# Substitutions in a minibinder against A7UA95

The target was the protein with UniProt accession A7UA95, or possibly one domain of it. Its site was a mostly helical surface of aromatic and aliphatic side chains, interspersed with polar and charged ones. All structures and binding outcomes here were computed, and none was measured experimentally.

Target sequence: ASLSLLSISDLVPDLQFIFFWMSNAIEILYFIQQKSPAYMQTIELMDDKAGSKESLLSATISANEEAMTILEEVIMYTFQQCVYYITKTLYVVLPGLLDCNPFGTEPSSEQCRRAAGVCVCAVCVMPEAVRRVVSVFQTTSDLLQQYQVHSEIQSQMFAYLFFFTNVSLFNQLIDKGPARGWFQRSRVLQIQASVKILLDWAKGAGHNHLAQKFFAKFCSTVTILASPPQQLSQMSWKALCAEHPSLKPVQLHRILTQYQLMAELGPLPIWQPSSEDEAYIYRTVDLLESFENH

Starting binder sequence: SDEEVERLEQRIQRLEKRLQEAEQALKEGDQREASRAVFELIRELFELMEEAEKLGDPELILRAKELFRELLRLFLASFKATYARRKGDEDEARQELKELRQAIQEFRERLQELREELS

Computed backbone of the complex, before any changes:
Amino acid sequence: ASLSLLSISDLVPDLQFIFFWMSNAIEILYFIQQKSPAYMQTIELMDDKAGSKESLLSATISANEEAMTILEEVIMYTFQQCVYYITKTLYVVLPGLLDCNPFGTEPSSEQCRRAAGVCVCAVCVMPEAVRRVVSVFQTTSDLLQQYQVHSEIQSQMFAYLFFFTNVSLFNQLIDKGPARGWFQRSRVLQIQASVKILLDWAKGAGHNHLAQKFFAKFCSTVTILASPPQQLSQMSWKALCAEHPSLKPVQLHRILTQYQLMAELGPLPIWQPSSEDEAYIYRTVDLLESFENH
Amino acid sequence: SDEEVERLEQRIQRLEKRLQEAEQALKEGDQREASRAVFELIRELFELMEEAEKLGDPELILRAKELFRELLRLFLASFKATYARRKGDEDEARQELKELRQAIQEFRERLQELREELS
Repeated sequence: ASLSLLSISDLVPDLQFIFFWMSNAIEILYFIQQKSPAYMQTIELMDDKAGSKESLLSATISANEEAMTILEEVIMYTFQQCVYYITKTLYVVLPGLLDCNPFGTEPSSEQCRRAAGVCVCAVCVMPEAVRRVVSVFQTTSDLLQQYQVHSEIQSQMFAYLFFFTNVSLFNQLIDKGPARGWFQRSRVLQIQASVKILLDWAKGAGHNHLAQKFFAKFCSTVTILASPPQQLSQMSWKALCAEHPSLKPVQLHRILTQYQLMAELGPLPIWQPSSEDEAYIYRTVDLLESFENH
Repeated sequence: SDEEVERLEQRIQRLEKRLQEAEQALKEGDQREASRAVFELIRELFELMEEAEKLGDPELILRAKELFRELLRLFLASFKATYARRKGDEDEARQELKELRQAIQEFRERLQELREELS
């Protein structure tokens, strides 16, 4: 019940308020851009009897640049406020992806549908924790479309939401995973299935490239942890770094340490860091990611 | 030309009326009405800028551009003030209201300069 107070639907009126102001700022910006060439042409055609034509052209250009700067500031500020509300909700709902079981006995099972001789995907029910996360992304998409926000701004917003999701899930897994049992293989496979549902949403919504770029660190982590022991133990450190460039040496080392422990592969290190990376595998200041984007 | 100046004076009077409406809505904390009033200011100013262009007076055109810049500052200040009040942040709302009052005063000063340019 208290989680419903933090759902994205409770924040829709605030988001509508902010998107309304943002969309109007964008419209004003386009209007100025459309009118600027005609306005400059009017000045250029003016009689220069007063000797002020050059000064007026310069002042007009300066005034246009200042107006565009102010509008860009409005758009940036409203963008930041939208992101604030959305990520506040997302922060609350994301941890549930690490604890949920997408393989439960609910009628979303494909085996149940095939036993009936018909594939009925419309009766599949997404786990509640996954539904809450997808709902944040879907509601954001719906609002951006409702207010006809420019595609460049939509892409920037989803890029940040995937970045935020990446940082939040990665940090929680690393920080709380040992105590919560999240590195156990059955749990990792459940996490992987839950992440796949979100990635499928991203692909269907046309944001696959953004998810691939900004959600990479967590997805790489889950890919490594879900790998069969025979397959992973045959890969060198250098090969793993090349396959998973989003992971820092300290992060990869921590993930492999947890993997070796949970897969019961013995106490001897399997993956030897390159000499270049050996100095970095214990830099604990680099273990967790910052929510601040450079 | 007398008719054109008279139309511009009427638009300035409408701008002043819309500004008073925006101020009142902002004072009452009516976010929907404040938003409407600010957008009406923007619409009226676009019409004023088009009429200034028809007259072809370089100084009038420049004054209209300066007024538009101040309207955009008012637009931003209005958003920040109504948003701070919506959030319930008393300190931020007080600060943004101060900035908003300054933006309103700057807009009025530029509007007075435009009126003086017409006389």

The 119-residue minibinder met the target with its second and third helices. Each variant was made from, and compared with, the best design so far, called the parent. Substitutions always refer to the binder.

Variant 1. I42F+F79R ranked far worse than the starting design. In the parent, I42 on helix 2 touched target I28, while F79 on helix 3 lay among target F17, W21, Y77 and T78. The variant could not be placed reliably on the target. Burying a charged arginine among aromatic rings was probably costly, although the added bulk at 42 may also have hurt.

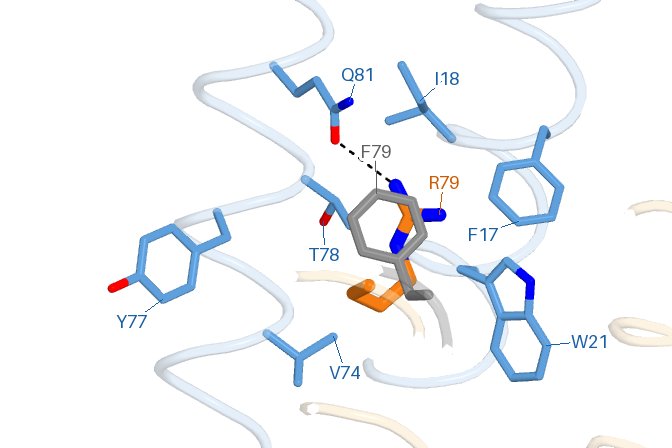
F79R is shown near target F17, W21, Y77 and T78, with the old side chain gray, the new one orange and target residues blue. Only one of the repeated predictions is pictured each time, with dashes for its possible hydrogen bonds; the text counts only contacts that most of the models share.

Variant 2. I61G+F79V was a poorer predicted binder, and its bound arrangement was uncertain. I61, on helix 3, had made no consistent target contact, but glycine tends to weaken helices. Valine may also have been too short to fill the space F79 had occupied.

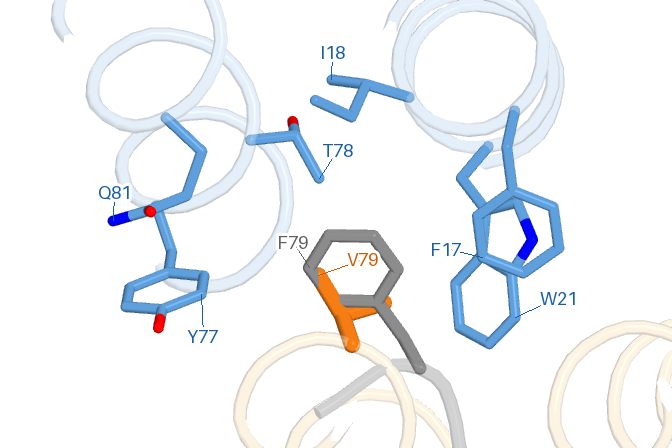
F79V is shown with target F17, W21, Y77 and T78.

Variant 3. F68A+F79V was predicted to be strongly deleterious. F68, on helix 3, had rested against target I32 and A67. No dependable complex emerged, plausibly because shrinking both phenylalanines removed hydrophobic surface at separate points along the interface.

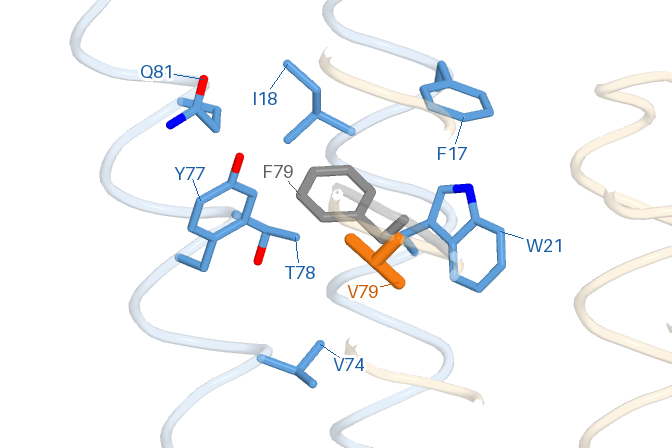
F79V is shown among target F17, W21, V74 and Y77.

Variant 4. S78L+F79I ranked far better and became the parent. On helix 3, S78 had only grazed target W21, and L78 made no consistent contact. I79 kept target Y77 and T78 and exchanged F17 and W21 for V74. Elsewhere, the salt bridge to target K35 passed from binder E50 to E53. Isoleucine may have fitted better than a rigid ring, and leucine favors helices more than serine does, but neither substitution was tested alone.

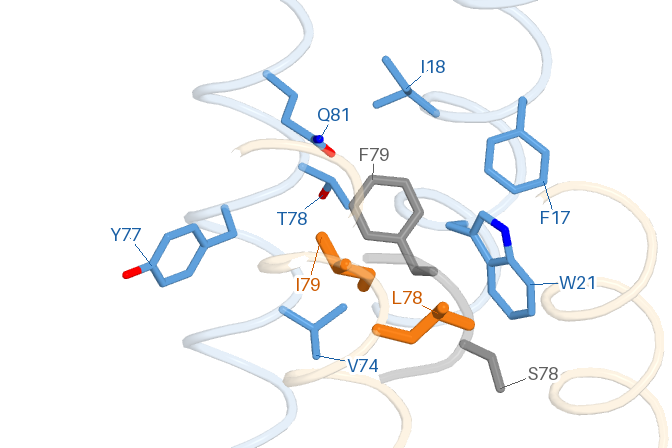
S78L+F79I is shown with target F17, W21, V74, Y77 and T78.

Variant 5. F39I+I79N was predicted to destabilize the complex severely. F39, on helix 2, had covered target F20, W21 and N24, and I79 had met target V74, Y77 and T78. The new contacts could not be modelled with confidence. Asparagine probably suited the largely nonpolar surroundings of 79 poorly, and losing the ring at 39 may have added to the cost.

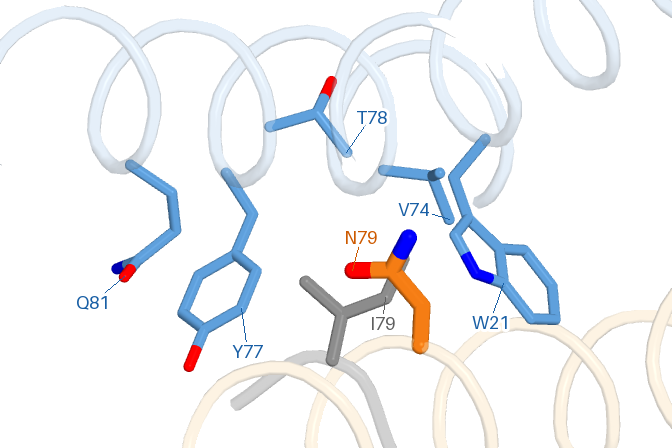
I79N is shown beside target W21, V74, Y77 and T78.

Variant 6. R69H ranked far worse, with no reliable placement on the target. R69, on helix 3, had lain against target E66 and formed a salt bridge with it. Histidine is shorter and mostly uncharged at neutral pH, so it likely could not maintain that pairing. Here the effect belonged to a single substitution.

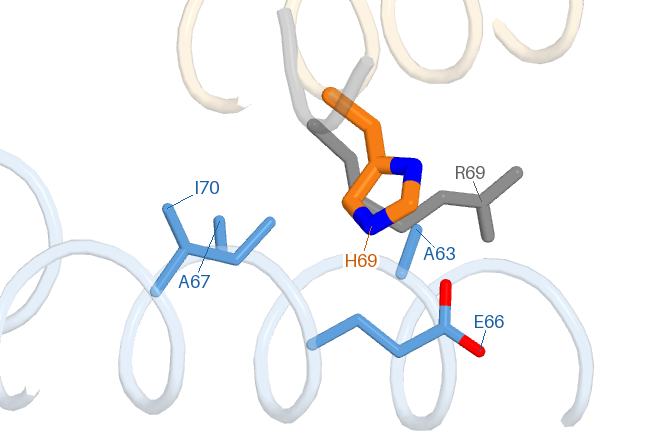
R69H is shown with target A63, E66, A67 and I70.

Variant 7. K65F+Y83T was a far better predicted binder and was carried forward. On helix 3, K65 had touched target Y39 and T60 and hydrogen-bonded to N64. F65 lost the hydrogen bond but kept those neighbors and also reached target I32 and M40. Farther along the helix, T83 touched target Q81, as tyrosine had. Broader hydrophobic contact at 65 may have helped, as may the smaller side chain at 83.

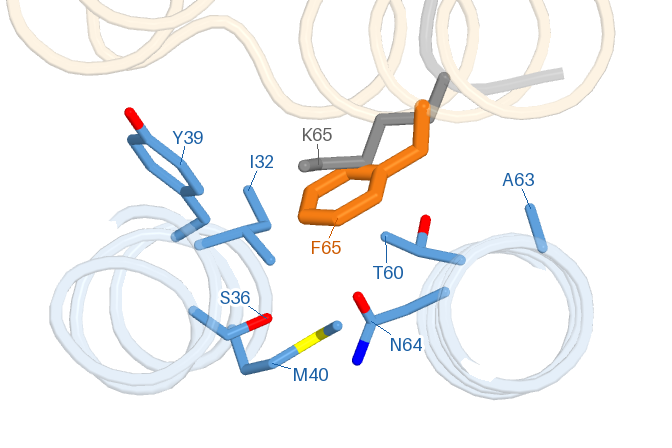
K65F is shown among target I32, Y39, M40, T60 and N64.

Variant 8. L62R+F75V was predicted to be neutral, so the parent stayed. Both positions lay on helix 3. Residue 62 shifted from target A59 and T60 to L56 and A59, while residue 75 kept target W21 but lost V74. Binder S35, V38 and I42 gained packing against W21, perhaps compensating for the missing ring.

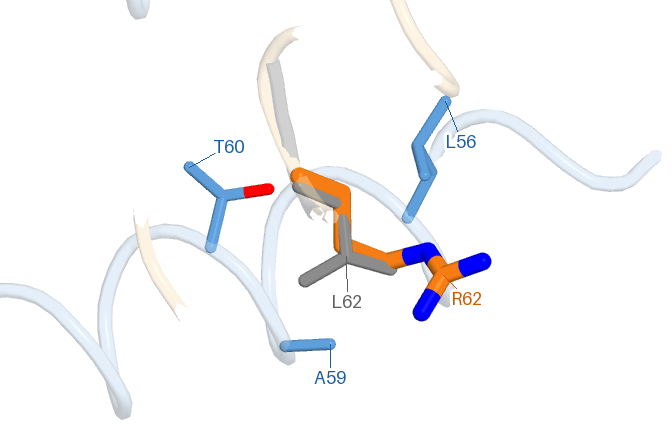
L62R is shown with target L56, A59 and T60.

Variant 9. M49I+I79M ranked worse. On helix 2, residue 49 retained target Y39 but lost I32. M79 retained target W21, V74 and T78 but lost Y77. Both replacements were hydrophobic, which suggested that side-chain shape also mattered at one or both positions.

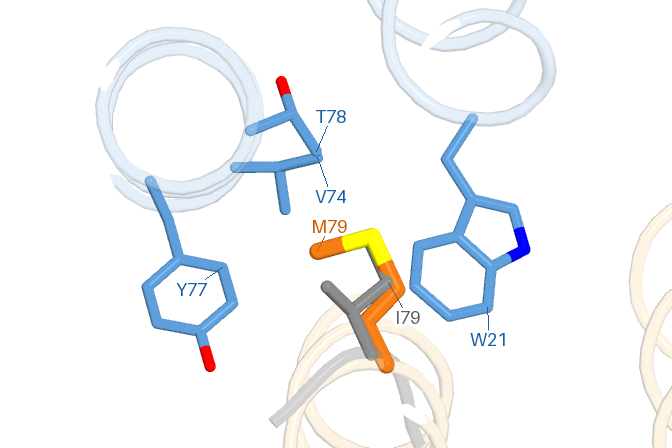
I79M is shown beside target W21, V74, Y77 and T78.

Variant 10. E53S+F75K was predicted to be slightly deleterious. S53, on helix 2, still touched target Y39. K75 lost target V74 but stayed against W21 and hydrogen-bonded to N24. Lysine's long carbon chain, together with a polar partner for its tip, may have limited the penalty.

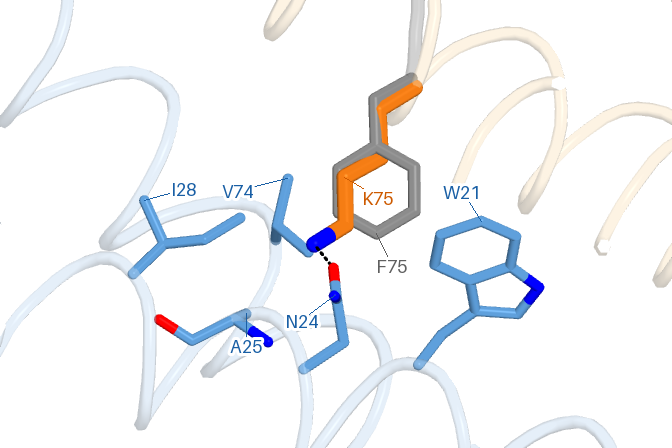
F75K is shown with target W21, N24 and V74.

Variant 11. V38L+F75I ranked slightly better and replaced the parent. On helix 2, V38 had lacked a consistent contact, whereas the longer L38 reached target W21. I75 kept W21 and gave up target V74. Binder S35 and I42 also settled against W21, while F39 and T82 lost it. This repacking around the tryptophan may have accounted for the small gain.

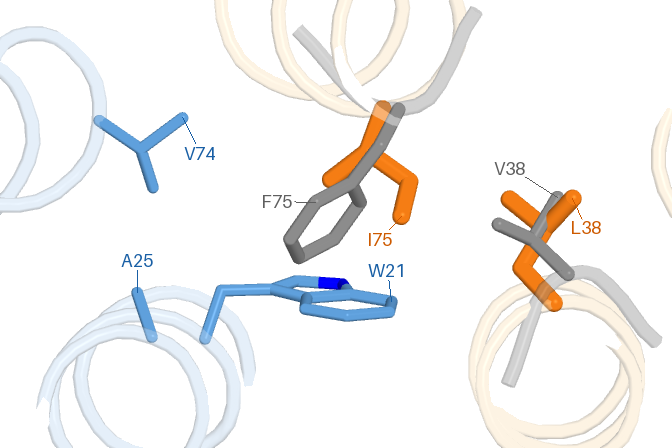
V38L+F75I is shown near target W21, A25 and V74.

Variant 12. E53K left the ranking about unchanged and was not kept. Lysine preserved the contact with target Y39 and added A38. Glutamate had formed no salt bridge in this parent, which may explain why reversing the charge mattered little.

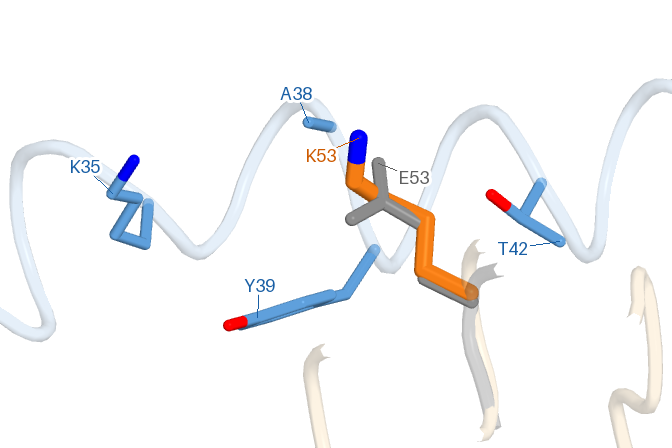
E53K is shown with target K35, A38, Y39 and T42.

Variant 13. I42S+F65Q was predicted to be neutral and was set aside. S42 lost isoleucine's contacts with target W21 and I28. Q65 lost target I32 and only brushed Y39, T60, A63 and N64. Binder E53 gained a salt bridge to target K35, but the contacts did not fully explain the tolerance. The result cautioned against crediting variant 7 to the phenylalanine ring alone.

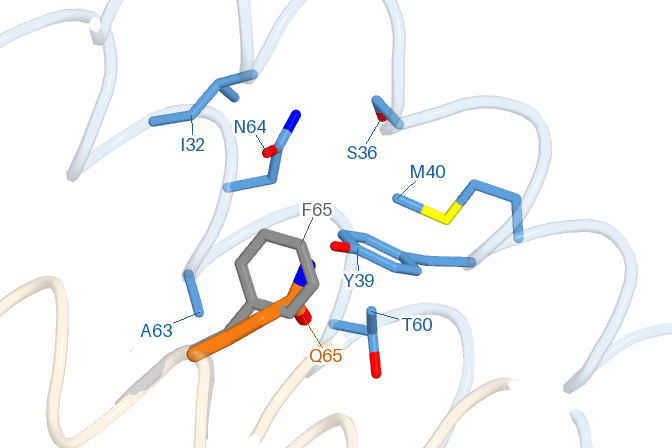
F65Q is shown among target I32, Y39, T60, A63 and N64.

Variant 14. F46Y+R86Y ranked about level with the parent, which was retained. On helix 2, residue 46 kept target F31 but lost I28. On helix 3, Y86 still touched target D14, without arginine's salt bridge to it or contact with target Y85. That salt bridge may have contributed little, or new packing by binder I79 and T83 may have offset its loss.

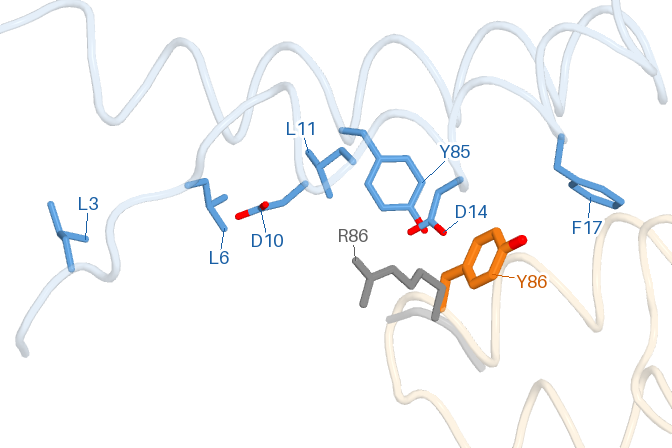
R86Y is shown near target D14, F17 and Y85.

The best design overall was variant 11, which carried V38L+K65F+F75I+S78L+F79I+Y83T. It ranked far better than the start, and its interface was predicted with confidence.

Final binder sequence: SDEEVERLEQRIQRLEKRLQEAEQALKEGDQREASRALFELIRELFELMEEAEKLGDPELILRAFELFRELLRLILALIKATTARRKGDEDEARQELKELRQAIQEFRERLQELREELS

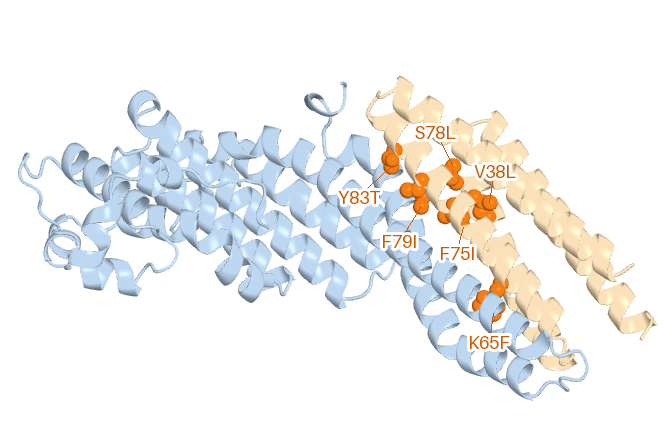
The whole final complex is shown with the target pale blue, the binder pale orange and side chains that differ from the start as orange spheres.

Against this target, the predictions favored a broad hydrophobic face on helices 2 and 3, supported by arginine at binder position 69 opposite target E66. They favored isoleucine at 79, near target Y77 and T78, together with leucine at 78, and phenylalanine at 65 together with threonine at 83. Leucine at 38 paired with isoleucine at 75 gave a smaller advantage around target W21. Phenylalanines at 39 and 68 appeared worth keeping, although each was replaced only alongside residue 79.

The predictions tolerated the changes tried at binder positions 46, 62 and 86, lysine at 53, and even serine at 42 with glutamine at 65, so not every contact was essential. They argued against histidine at 69 and, on the evidence of paired substitutions, against a charged, polar, undersized or long and flexible side chain at 79.